Side-chain swaps in a minibinder against a Bacillota phage protein

The target is a phage protein from Bacillota, possibly just one domain of it: MSAKKVFTTEQAKETGRMLGISWSKFDIEQFRMGMDVELEHGTDNSRTNVTGDDPFVTGKIALAHLNEFPDYYTRLEKMEKEAEAFWEGK

The starting minibinder is: SSDDEEDEEEVKKAKKFVRIVIRFGRSLIRLAVHKLGAPPEVVAEMERLVDRLRDLLKHVTADNLAQVVKEAMALFKELHAMTVAELRRAENQ

Predicted starting complex, target first:
Amino acid sequence: MSAKKVFTTEQAKETGRMLGISWSKFDIEQFRMGMDVELEHGTDNSRTNVTGDDPFVTGKIALAHLNEFPDYYTRLEKMEKEAEAFWEGK
Amino acid sequence: SSDDEEDEEEVKKAKKFVRIVIRFGRSLIRLAVHKLGAPPEVVAEMERLVDRLRDLLKHVTADNLAQVVKEAMALFKELHAMTVAELRRAENQ
């Protein structure tokens, strides 16, 4: 699972503010990474016809994962890199 | 054939990787059940994916380890996507 960098730190901060995130459980880079990852899972603002909801809905998904694992997206990235190393070595 | 010592080490690494995927996948099921209210049929499908991962773990060999790792990642990505789908369903309720 690989994600393009789409959201800036400032965009993630604003979304986090709207969601009430205090940054005490996980840092903002985890949230920003999560927003990029979760955008690829079919969040489509034009299809939902809610202009601000794509970052807000995307952020809610990332927040749900980070509340369970504060390093969720770092773990996911490491898992993908480790998997790639297996077949690149073979 | 390959070096037996190298094969054993690579099989160990592949098994460790699959065990990590299983642990992480079980956590996604817990999230879906306890936080997202996933219906029983969705939970059953997620459990079947984890069972598939356990089957992969049992059958890792030097000859198939790359394919096993590839399948384990694919199964995890499916679990992740199912969790996202359940989050969206819960948001619409």

All structures and binding changes here are computational predictions, not experimental observations.

1. F17Y. Binder F17, in helix 1, rests against target M79, E82, A83 and F86. If this swap goes ahead, the starting design, our incumbent, is predicted to be roughly matched as a binder, so it stays. The tyrosine hydrogen-bonds to the backbone of M79 and keeps the other neighbors except F86. The gain and the loss may simply cancel.

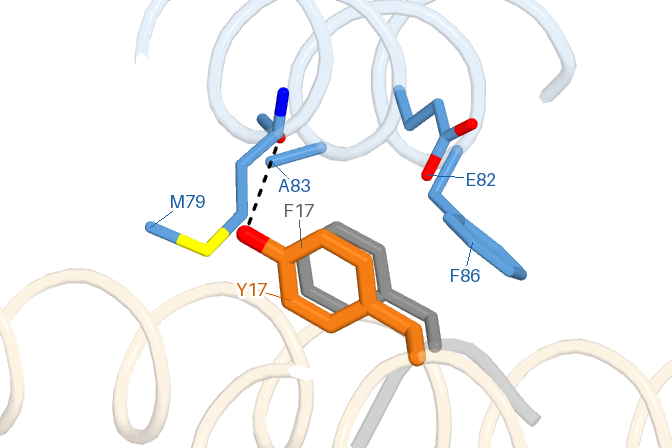
F17Y beside target M79, E82, A83 and F86, with the old side chain in gray, the new one in orange and target residues in blue. Dashes in these pictures mark polar contacts in a single prediction; a bond that most other predictions lack is treated as absent in the text.

2. R30H. Binder R30, in helix 1, has no lasting contact with the target. Relative to the incumbent, the swap strengthens the predicted association, and this mutant takes over. The histidine makes no consistent contact either, so the contacts leave the gain unexplained.

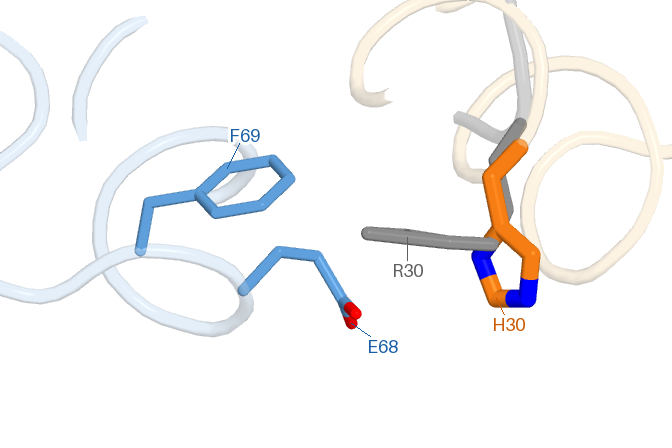
R30H with target E68 and F69.

3. F76Q. Binder F76, in helix 3, lies against target L76 and M79. Once it becomes glutamine, the binder is expected to grip far more loosely than the incumbent, which stays. The mutant cannot be placed on the target with confidence. A polar amide is probably a poor substitute for a phenyl ring between those greasy side chains.

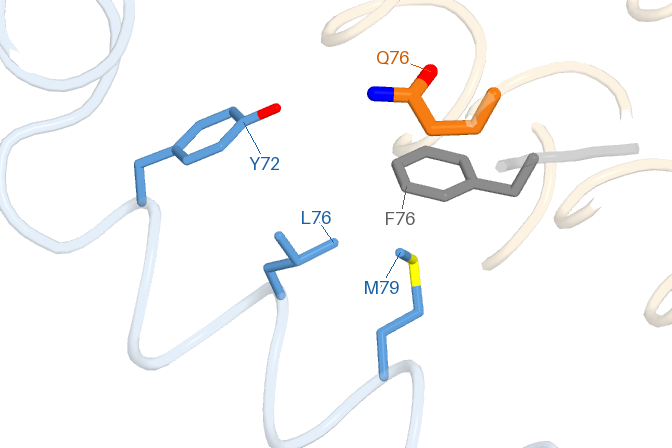
F76Q with target Y72, L76 and M79.

4. V84I. Binder V84, in helix 3, touches target I61. With this swap, the incumbent remains the better predicted binder by a wide margin. No reliable bound arrangement emerges. Isoleucine adds just one methylene group, which suggests there is very little spare room here.

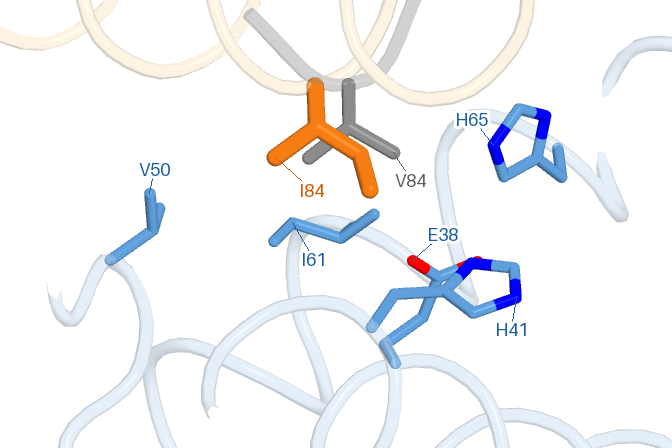
V84I among target H41, V50 and I61.

5. R88K. Binder R88, late in helix 3, leans on V50 in a target loop. The swap leaves the predicted association essentially unchanged and is not kept. Lysine still touches V50 and hydrogen-bonds to its backbone, while binder F24 picks up target F69. Either long, positive side chain seems to serve.

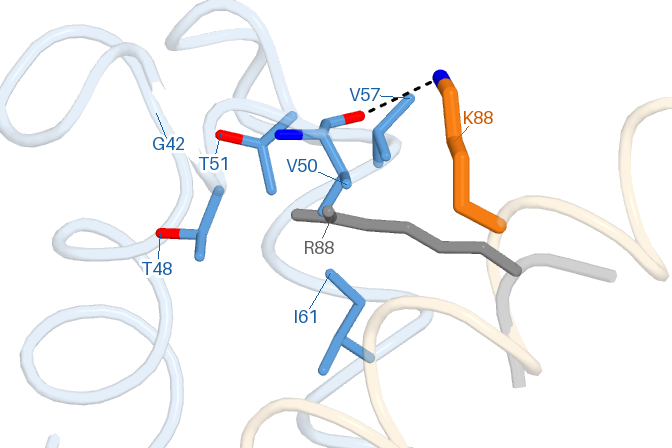
R88K near target T48, V50 and V57.

6. H80V. Binder H80, in helix 3, hydrogen-bonds to target E38 and Y72 and also sits against H41 and H65. With valine there, the modelled grip is far looser than the incumbent's, and the swap is dropped. The complex no longer has a trustworthy geometry. Valine likely lacks both the reach and the hydrogen-bonding groups to engage this polar patch.

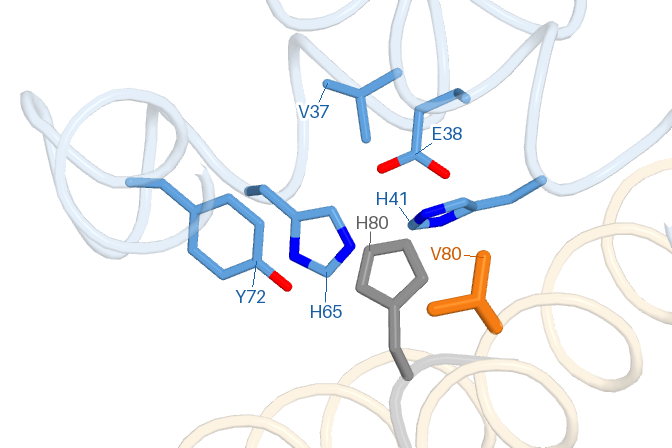
H80V among target E38, H41, H65 and Y72.

7. P40E. Binder P40, in helix 2, makes no regular contact with the target. If the swap goes ahead, the mutant is predicted to bind about as well as the incumbent, which keeps its place. Glutamate finds no partner either, as you might expect away from the interface.

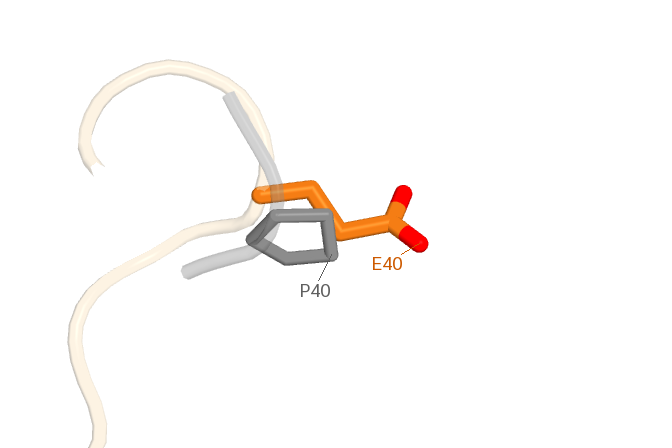
P40E, with no target residue close enough to draw.

8. K70W. Binder K70, in helix 3, lies along target W87. Relative to the incumbent, the computed association hardly moves, so lysine stays. The tryptophan also touches W87, and binder A66 gains contact with target K90. A large ring apparently adds little to what the lysine's hydrocarbon stem provides.

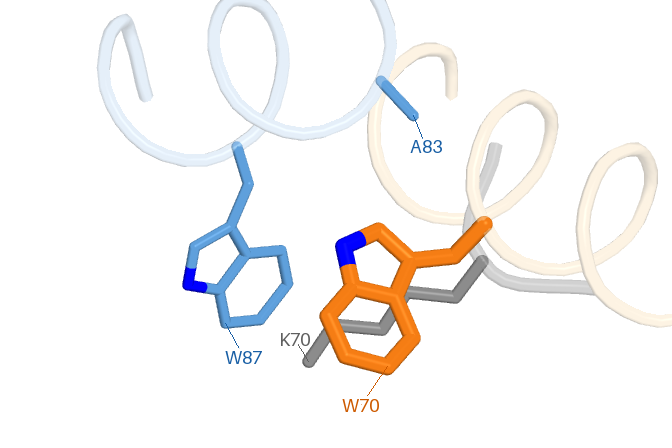
K70W with target A83 and W87.

9. L65E. Binder L65, in helix 3, touches target F86. Once the swap is made, the binder is expected to hold on more loosely than the incumbent, and it is discarded. Glutamate still meets F86 and even forms a salt bridge with target K90. That ion pair, probably exposed to water, may not repay the loss of a hydrophobic partner for the ring.

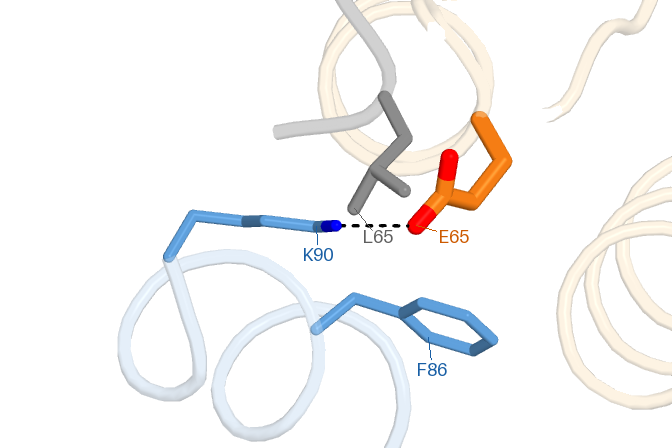
L65E with target F86 and K90.

10. F76W. Here the binder's phenylalanine against target L76 and M79 becomes tryptophan. The incumbent is predicted to be much the better binder and is retained. The model settles on no convincing complex. Since glutamine also fares badly, the site seems to need the right shape as well as nonpolar character, and indole may be too bulky.

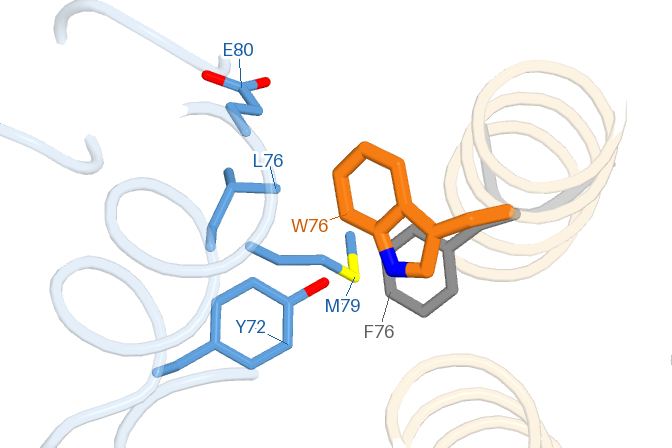
F76W with target Y72, L76, M79 and E80.

11. F17I. Binder F17 spans target M79, E82, A83 and F86. Relative to the incumbent, isoleucine weakens the predicted association and is not adopted. It loses M79, and other contacts go too: binder L28 with target Y72, binder L31 with target E68, and binder H80's hydrogen bond to Y72. Given that tyrosine is tolerated, an aromatic ring may be what seats helix 1 properly.

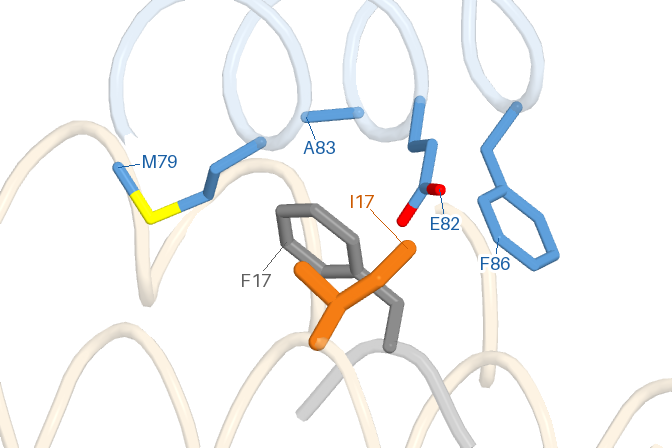
F17I beside target M79, E82, A83 and F86.

12. K70V. The binder lysine that touches target W87 now becomes valine. The expected grip is about as tight as the incumbent's, and nothing is carried forward. Valine keeps the W87 contact, and binder F24 gains target F69. With lysine, tryptophan and valine all comparable, this position looks permissive.

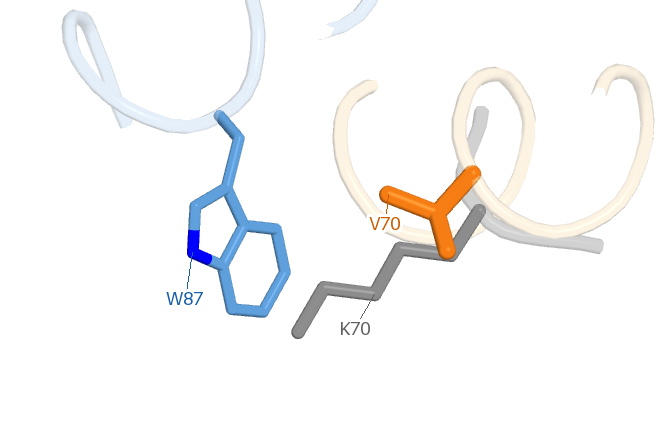
K70V next to target W87.

13. L31E. Binder L31, in helix 1, rests on target E68. If this goes ahead, the incumbent is the better predicted binder, so leucine stays. The glutamate hydrogen-bonds to target H65 and remains against E68, but binder H80 loses target Y72 and binder T83 loses H65. Putting one carboxylate beside another plausibly causes repulsion and unsettles the nearby contacts.

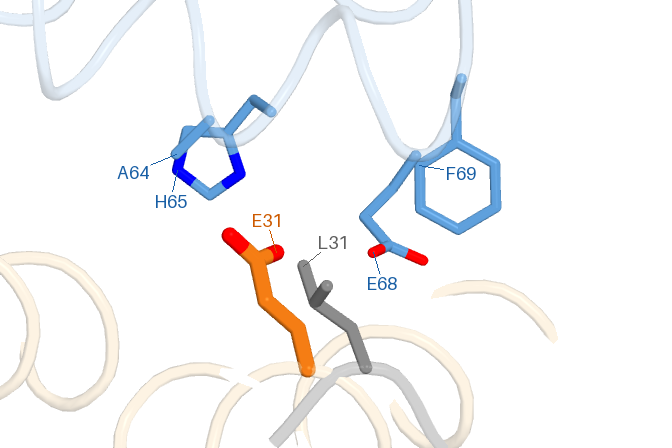
L31E with target A64, H65, E68 and F69.

14. F76Y. This adds a hydroxyl to the binder ring that sits on target L76 and M79. The predicted association is drastically weaker than the incumbent's, and the swap is rejected. How the mutant would bind is uncertain. Taken with glutamine and tryptophan, this points to a snug, nonpolar site that accepts neither extra bulk nor a polar group.

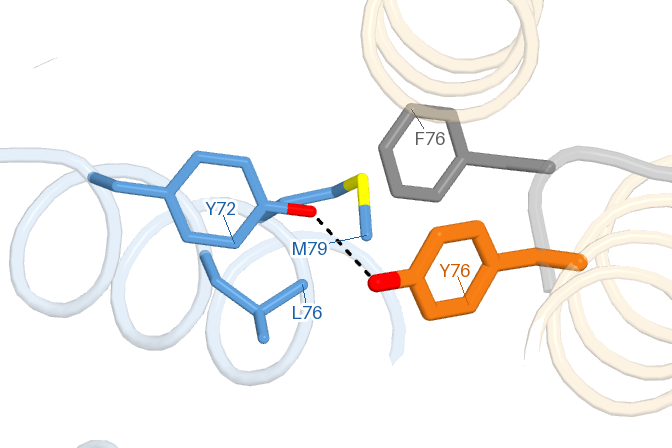
F76Y with target Y72, L76 and M79.

15. F24S. Binder F24, in helix 1, covers target Y72, R75 and M79. Once it is serine, the binder is expected to grip more loosely, so the incumbent stands. Serine keeps none of those contacts. It is presumably too small and polar to cover the surface that the ring buries.

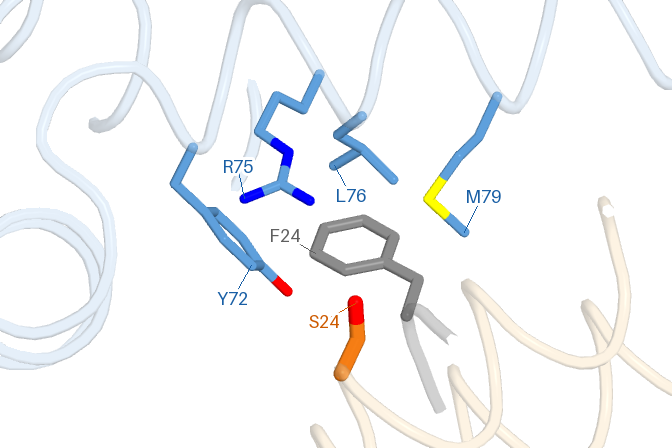
F24S with target Y72, R75, L76 and M79.

16. H80R. Binder H80 hydrogen-bonds to target E38 and Y72, with H41 and H65 alongside. If arginine replaces it, the incumbent is predicted to be outperformed, and this mutant succeeds it, keeping R30H. The arginine trades the histidine's contacts for salt bridges with target E38 and E40. Binder E10, H30 and L31 gain target K90, E68 and A64 respectively, while binder L28 and T83 lose target Y72 and H65. The likely driver is a long, positive side chain reaching an acidic patch.

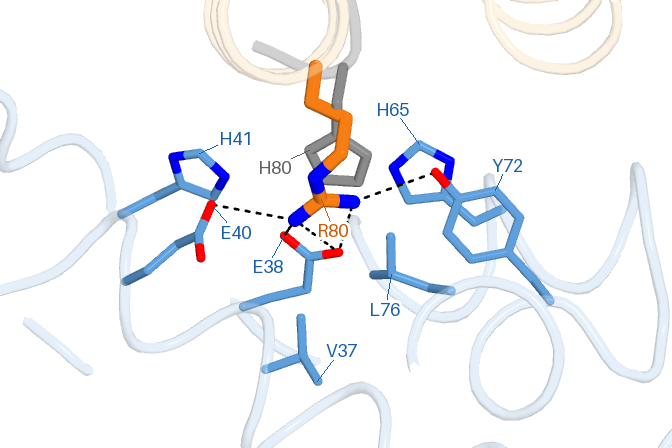
H80R with target E38, E40, H41, H65 and Y72.

17. V84T. In the new incumbent, binder V84 nestles against target H41, V50 and I61. The swap strengthens the predicted association and is carried forward. Threonine loses V50 but stays against H41 and I61, and it hydrogen-bonds to H41. Binder F24 and R80 gain target L76, and binder L87 gains target A64, while the contacts just acquired by binder E10, H30 and L31 disappear. Unlike isoleucine, threonine is about valine's size, so it probably adds a polar interaction without crowding.

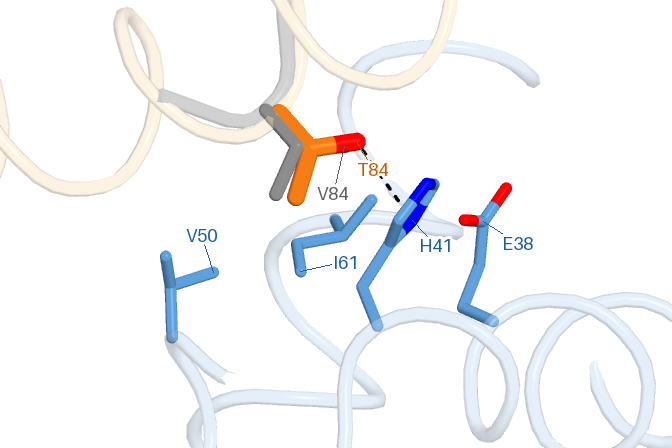
V84T among target E38, H41, V50 and I61.

18. R80A. Binder R80 now forms salt bridges with target E38 and E40, hydrogen-bonds to Y72 and touches L76. Once it is cut back to alanine, the expected grip is far looser than the incumbent's, so arginine stays. Alanine makes no lasting contact. Binder T84 also loses its hydrogen bond to target H41, and binder F24 and V69 lose target L76 and W87. As with valine, a short nonpolar group seems unable to anchor this region.

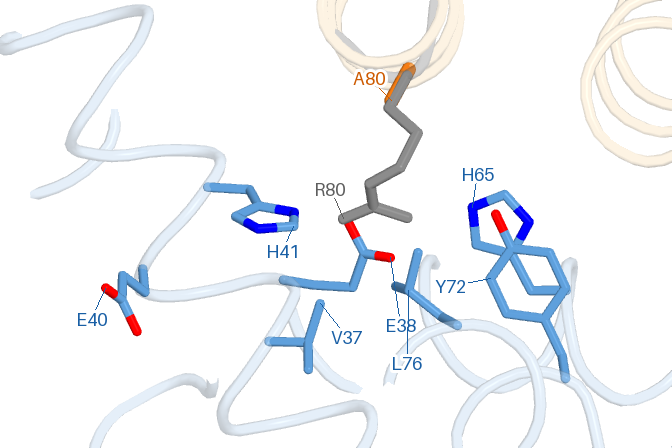
R80A with target E38, E40, Y72 and L76.

The best design overall is mutant 17, R30H+H80R+V84T, which has a confidently modelled interface and is predicted to bind far better than the starting design: SSDDEEDEEEVKKAKKFVRIVIRFGRSLIHLAVHKLGAPPEVVAEMERLVDRLRDLLKHVTADNLAQVVKEAMALFKELRAMTTAELRRAENQ

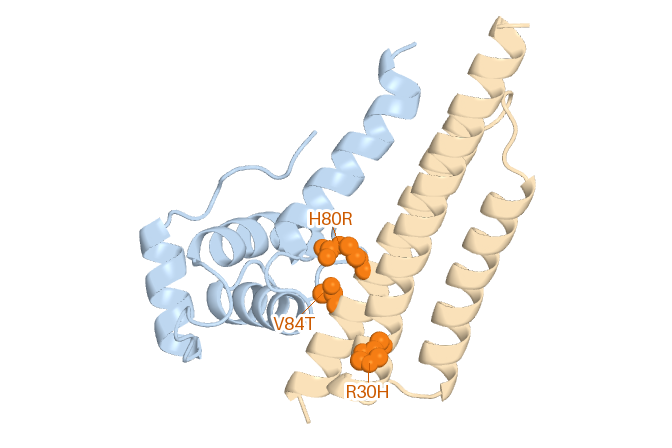
The final complex, with the target in pale blue, the binder in pale orange and the side chains changed by R30H+H80R+V84T as orange spheres.

So what does this target want? The predictions favor a binder whose helices 1 and 3 cover the hydrophobic surface along target Y72, L76, M79, A83 and F86. That means phenylalanine at binder 76, where every replacement tried is very costly, an aromatic ring at 17, and a large hydrophobic group such as phenylalanine at 24. Leucine is preferred to glutamate at binder 31 and 65, even though glutamate makes new polar contacts at both.

On the neighboring polar patch, the predictions favor arginine at binder 80 to pair with target E38 and E40, and a compact threonine at binder 84 to hydrogen-bond with target H41. Histidine is favored over arginine at binder 30 for no evident reason, while binder 40, 70 and 88 tolerate the swaps tried. The things to avoid are added bulk at binder 76 or 84, polar groups at 76, short nonpolar side chains at 80, and giving up hydrophobic packing just to gain a hydrogen bond or salt bridge.